The target is Secreted Protein from Streptomyces leeuwenhoekii, possibly a single domain of it.

Target sequence: MKTRKIGAALTVALAALAYAGAPAAADGHVQRFDGSARVTFYSTGEKLKVCDGRKDGHSAVGRLYRSDTGKTYSVWRRAGVGCSTFNYSMPEGTDVKYRACLGNWNNKTYWGCSVRVDDEA

Starting nanobody, numbered sequentially along the chain: QVKLEESGGGSVQTGGSLRLTCAASGRLSSDVDMGWFRQAPGKEREFVSGIDLNTGRTGYADSVKGRFTISRDNAKNTVDLQMNSLKPEDTAIYYCAAVQYRPDGSPDDSSDYWGQGTQVTVSS

A model of the two together, with the target as the first chain:
Amino acid sequence: MKTRKIGAALTVALAALAYAGAPAAADGHVQRFDGSARVTFYSTGEKLKVCDGRKDGHSAVGRLYRSDTGKTYSVWRRAGVGCSTFNYSMPEGTDVKYRACLGNWNNKTYWGCSVRVDDEA
Amino acid sequence: QVKLEESGGGSVQTGGSLRLTCAASGRLSSDVDMGWFRQAPGKEREFVSGIDLNTGRTGYADSVKGRFTISRDNAKNTVDLQMNSLKPEDTAIYYCAAVQYRPDGSPDDSSDYWGQGTQVTVSS
């Protein structure tokens, strides 16, 4: 039962904020099935986090499509295992699509991409 | 071309086990990865587990490590997810997914395939 007229129940709009988690939250996440590259998109601040999950000599690459430009961009984590977060400026409501891939920074090649996630900035 | 069909979903009590199977039909190249995602009501679809069919490497979300085991069946184009020690938070629609890569490694040319999903419900 969700009625504000009889008092703050359990689930205030999602005003029971603790239930929804607390972050300006990741809108979406995708990774290679073995975890070797991972990508998280945050619509708040239009950020893309790219994480390298293995010490295996590869870079991790986020491939980010933006509907406002019609193009897909490579977003590189170069510094070994760990994560880098990149801020973007794009109009609210921009459609984005992204994948997490392995890559070689030296020759700018990428391969082995994850399934695609569709999202909105 | 490739079709994925999940089976094995159902209802169990907390602590129970289920085994999901994803059967792939159609032509798969050796350049394929397969895995599982899940989606609970009101939440985004999240990665659960996967296997690189070329290398045999597996991956697991932190929330399922030690409880779920992914494997493939040598006799068929199937991938199984053994789910043990199930909890109410594992309740979701579970989707099989596959990525078929081109030999030249272009990621924008890979093909994504998704099954229709199978419901898993874990009651307390």

All structures and binding effects described here come from a predictive model, and none is a laboratory measurement.

The first variant carries G105D in CDR3, and predicted affinity decreases. G105 only grazes target Y110 and W111, and with aspartate the model finds no reliable binding mode. The loop may need glycine's flexibility or small size here. The starting design remains the template.

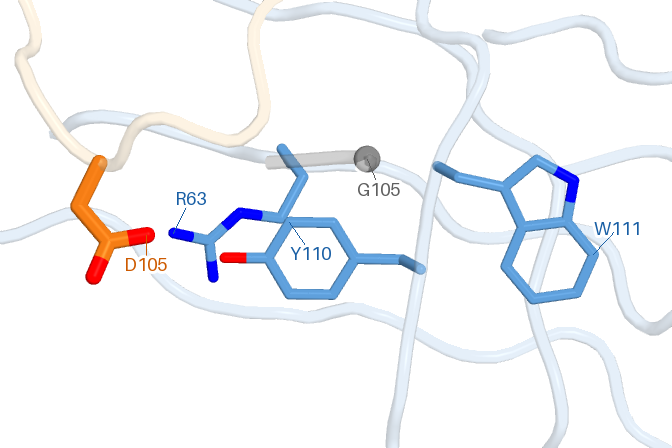
G105D laid onto the earlier pose near target R63, Y110 and W111, with old side chains gray, new ones orange and target residues blue. Throughout, dashed lines are the polar contacts of just the one model drawn; only those that persist from model to model count as bonds in the text.

Y101G with S110P, both in CDR3, is computed to be strongly favorable. Y101 lay against target G112 and C113 and hydrogen-bonded to the C113 backbone, while glycine makes no lasting contact. S110 only brushed target R99, whereas P110 forms a backbone hydrogen bond to it and rests against R99 and C113. The binder repositions, its D33 pairing with target R32 and its V99 reaching target S114, as its P107 leaves target Y110. The loop may seat better this way, though neither substitution can be credited alone. This variant becomes the template.

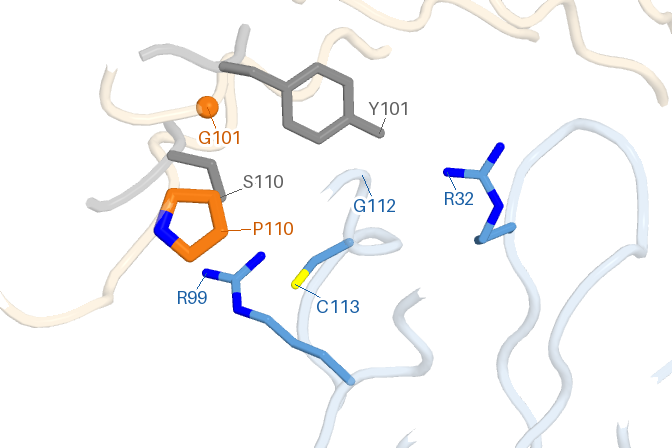
Y101G and S110P with target R32, R99, G112 and C113.

Predicted affinity decreases with S106D in CDR3. The serine had no stable contact, and the aspartate merely skims target Y110. The binder moves and loses the backbone hydrogen bond between its G59 and target F33, which may account for the cost.

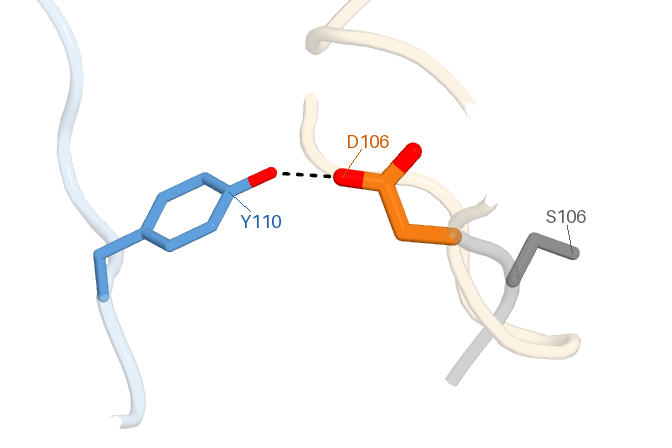
S106D with target Y110.

In CDR1, M34Y plus G35R is computed to be highly unfavorable. Both original residues lightly touch target F33, and the variant cannot be placed with confidence. These positions usually point into the nanobody core or lie tightly on its sheet, so the added bulk may not fit.

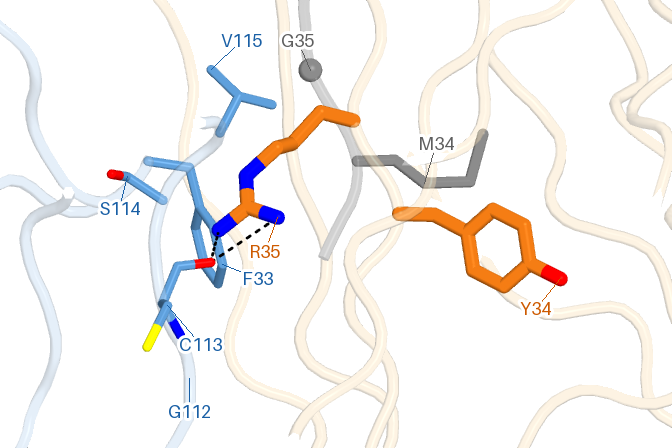
M34Y and G35R with target F33, G112, C113, S114 and V115.

For the CDR2 pair G50R and G59A, predicted affinity decreases sharply. G50 sits at the edge of target F33, and G59 bonds to that residue backbone to backbone. No dependable complex emerges, perhaps because side chains at these positions obstruct such a close approach.

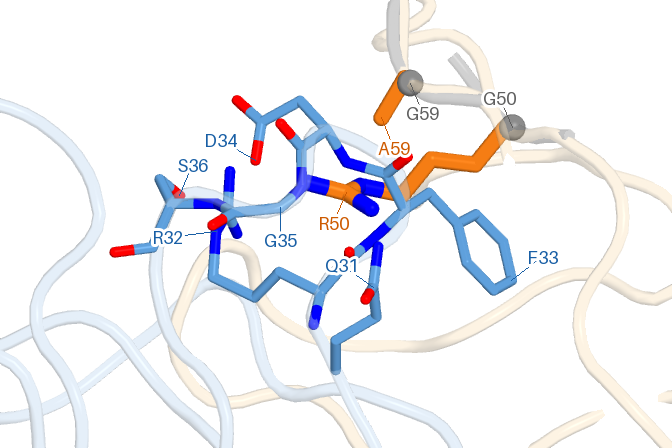
G50R and G59A laid onto the earlier pose beside target Q31 through S36.

D112N in CDR3 brings a large decrease in predicted affinity. D112 forms a salt bridge with target R99, lies against V115 and hydrogen-bonds to the R116 backbone. Asparagine is nearly the same size but neutral, and it leaves the binding mode uncertain, so the negative charge appears to be essential.

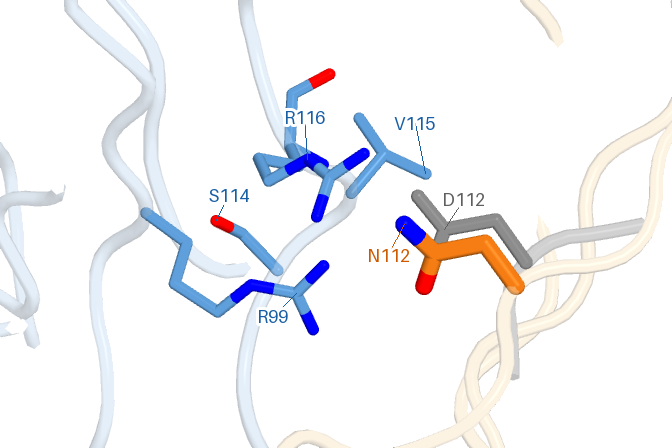
D112N with target R99, S114, V115 and R116.

The CDR3 combination of D108L and P110A is computed to be favorable. D108 has no persistent contact in the template, while L108 makes a backbone hydrogen bond to target R99. A110 keeps its own backbone bond to R99 but gives up proline's packing. Between them, binder D109 now nestles against target R63, forms a salt bridge with it and hydrogen-bonds to target Y110. The benefit plausibly comes from a rearranged loop that presents D109 better. Both substitutions enter the template.

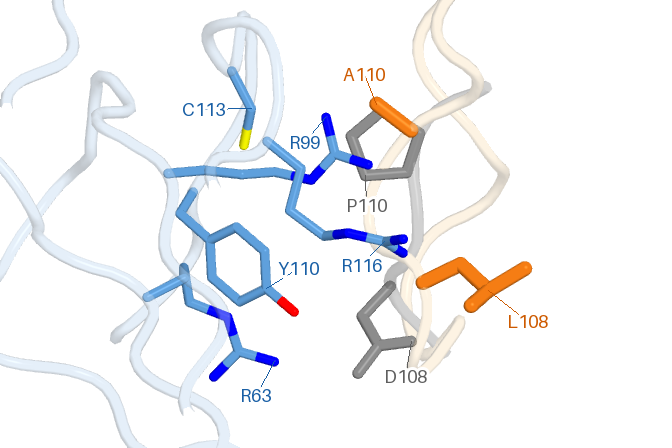
D108L and P110A with target R63, R99, Y110, C113 and R116.

Combining G50N and R57N in CDR2 is computed to be very unfavorable. R57 lay along target D34 and R54 and formed a salt bridge with D56, while G50 grazed target F33. The variant has no convincing placement. Losing the arginine could explain this, as could crowding at position 50, which the G50R variant shares.

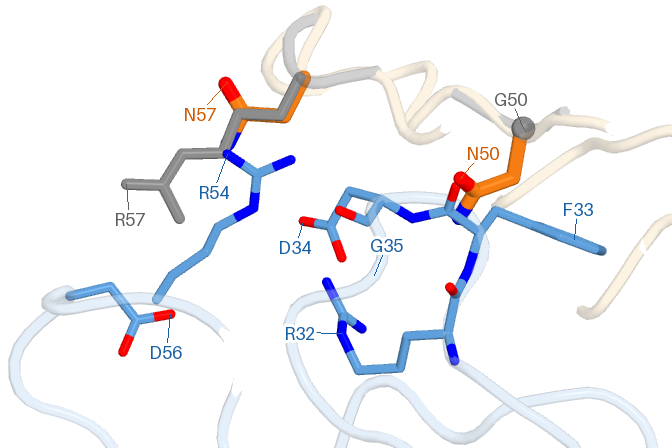
G50N and R57N laid onto the earlier pose with target R32, F33, D34, G35, R54 and D56.

With A110D in CDR3, predicted affinity decreases steeply. A110 holds target R99 through its backbone, and with aspartate the model cannot settle on a complex. A nearby arginine evidently does not guarantee a salt bridge. The added charge may instead disturb a loop that already carries D109 and D112.

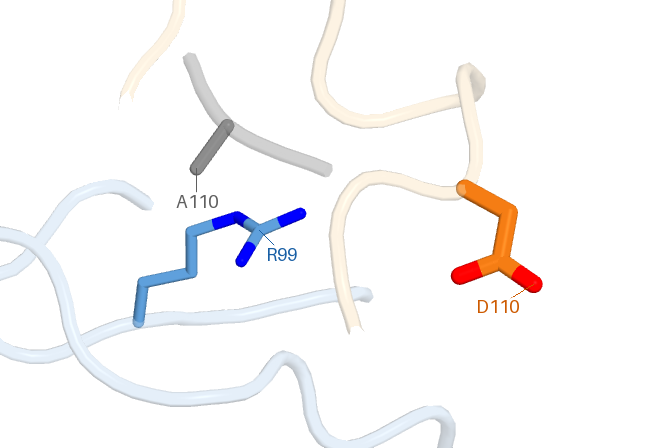
A110D laid onto the earlier pose with target R99.

Predicted affinity increases with D52L in CDR2. D52 formed a salt bridge with target R32 but also sat near the like charge of target D34. Leucine rests against D34, and binder R57 switches its salt bridge from target D56 to D34. Binder D33 loses its pairing with target R32, and binder T58 its backbone bond to target R54. Relief of the repulsion seems to outweigh these losses, and L52 joins the template.

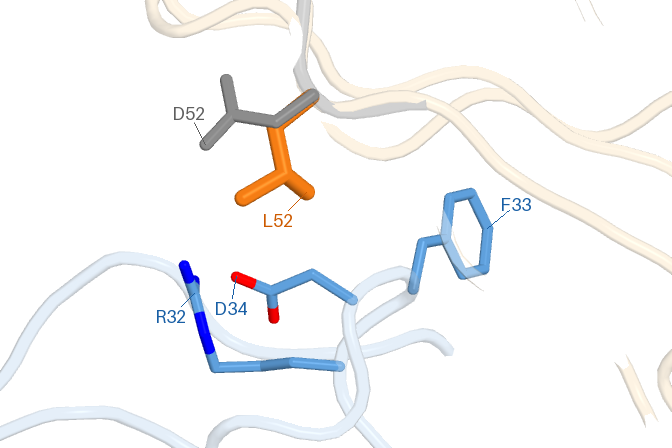
D52L with target R32, F33 and D34, the old binder laid onto the new pose.

G101Y together with P107D in CDR3 is computed to be unfavorable. Neither template residue has a steady partner. The restored tyrosine contacts target G112 and C113 and hydrogen-bonds to their backbone, while D107 just reaches C113. As the binder shifts, its T58 regains target R54, but its D109 loses R63 and its R57 no longer lies against target D34. The new contacts apparently displace more useful ones.

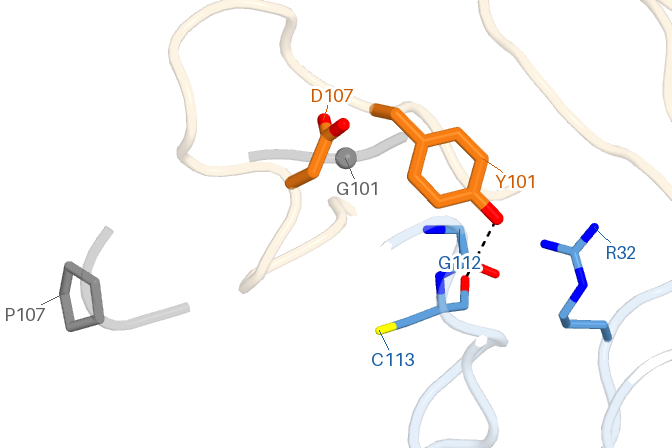
G101Y and P107D with target R32, G112 and C113.

D33N in CDR1 with I51V in CDR2 leaves predicted affinity essentially unchanged. N33 lies against target F33 as the aspartate did, and V51 is as marginal to that residue as the isoleucine was. The charge at binder position 33 looks dispensable in this template, where it no longer pairs with target R32. Neither substitution is kept.

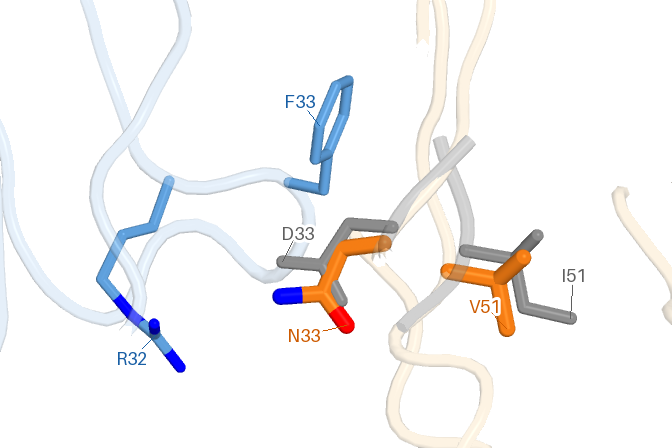
D33N and I51V with target R32 and F33.

For G59P in CDR2, predicted affinity decreases. Proline presses against target F33 and D34, but the backbone hydrogen bond to F33 is gone, consistent with proline's lack of an amide hydrogen. The binder also moves, separating framework F47 from target Q31. Extra packing seems a poor exchange for backbone pairing.

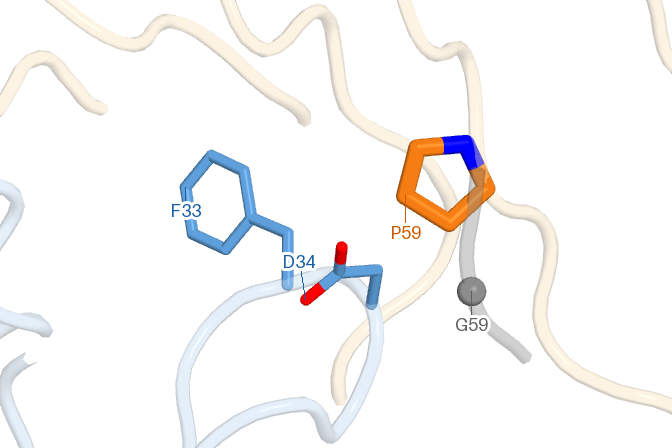
G59P with target F33 and D34.

Introducing S106D and P107D together in CDR3 is computed to be unfavorable. Both positions previously lacked stable contacts. D106 now forms a salt bridge with target R63, and D107 makes a backbone bond to R99 while touching target C101, Y110 and C113. In the altered pose, binder G105 bonds to target Y110 and binder L108 meets target Y65. However, D109 loses its salt bridge to R63 and its hydrogen bond to Y110, an arrangement that seems worth more than its replacements.

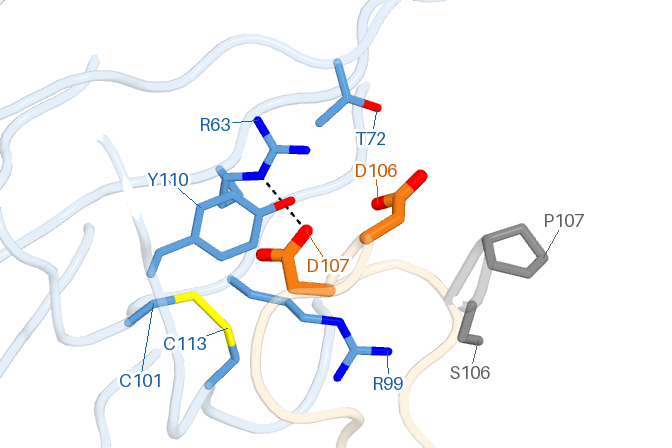
S106D and P107D with target R63, T72, R99, C101, Y110 and C113, the old binder laid onto the new pose.

M34Y in CDR1 with D109W in CDR3 gives a marked decrease in predicted affinity. Y34 stays as peripheral to target F33 as the methionine was. W109 finds no lasting partner, forfeiting the aspartate's hold on target R63 and Y110. The binder shifts, its P107 gaining a backbone bond to target R99 and its R57 losing the salt bridge to target D34. Removing D109 is the likely cause, although M34Y is never tested alone.

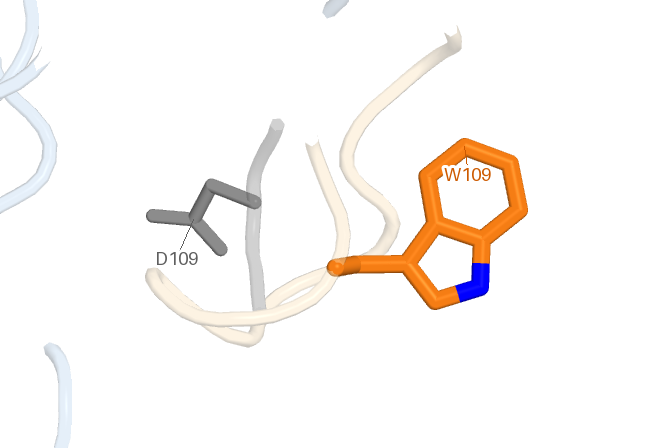
D109W, with the old binder laid onto the new pose and no target residue close enough to draw.

The best design overall carries D52L, Y101G, D108L and S110A relative to the start. Its predicted affinity is far higher, and its interface is modelled with confidence.

Final sequence: QVKLEESGGGSVQTGGSLRLTCAASGRLSSDVDMGWFRQAPGKEREFVSGILLNTGRTGYADSVKGRFTISRDNAKNTVDLQMNSLKPEDTAIYYCAAVQGRPDGSPLDASDYWGQGTQVTVSS

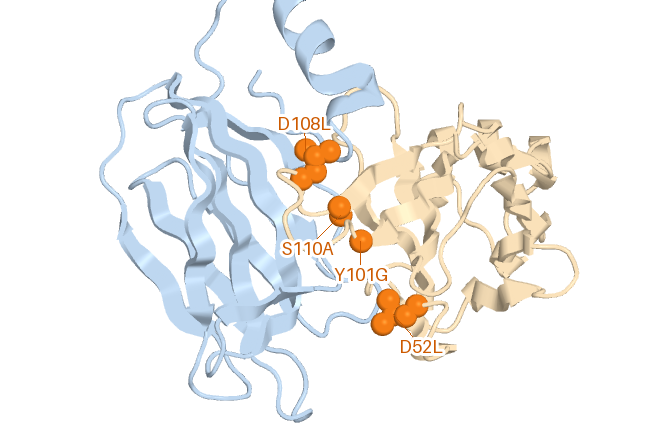
The whole final complex, target pale blue and binder pale orange, with side chains that differ from the start as orange spheres.

The predictions favor a binder that covers target F33 and V115 with nonpolar side chains, supplied by framework F37, F47 and W114 and by V99 in CDR3. They favor well-placed acids in CDR3, with D112 pairing with target R99 and D109 engaging target R63 and Y110. Binder position 110 suits a small, neutral residue whose backbone bonds to R99. Near target D34, the preference is for leucine over aspartate at binder position 52, with R57 providing the opposite charge. Glycine at binder position 59 preserves backbone pairing with target F33.

Variants fare worse in the model when they enlarge binder G35 or G50, return tyrosine to position 101, or add aspartates at 105, 106, 107 or 110, though several of these substitutions are seen only in pairs. Above all, the predictions argue against neutralizing D112 or accepting new contacts that pull D109 away from target R63.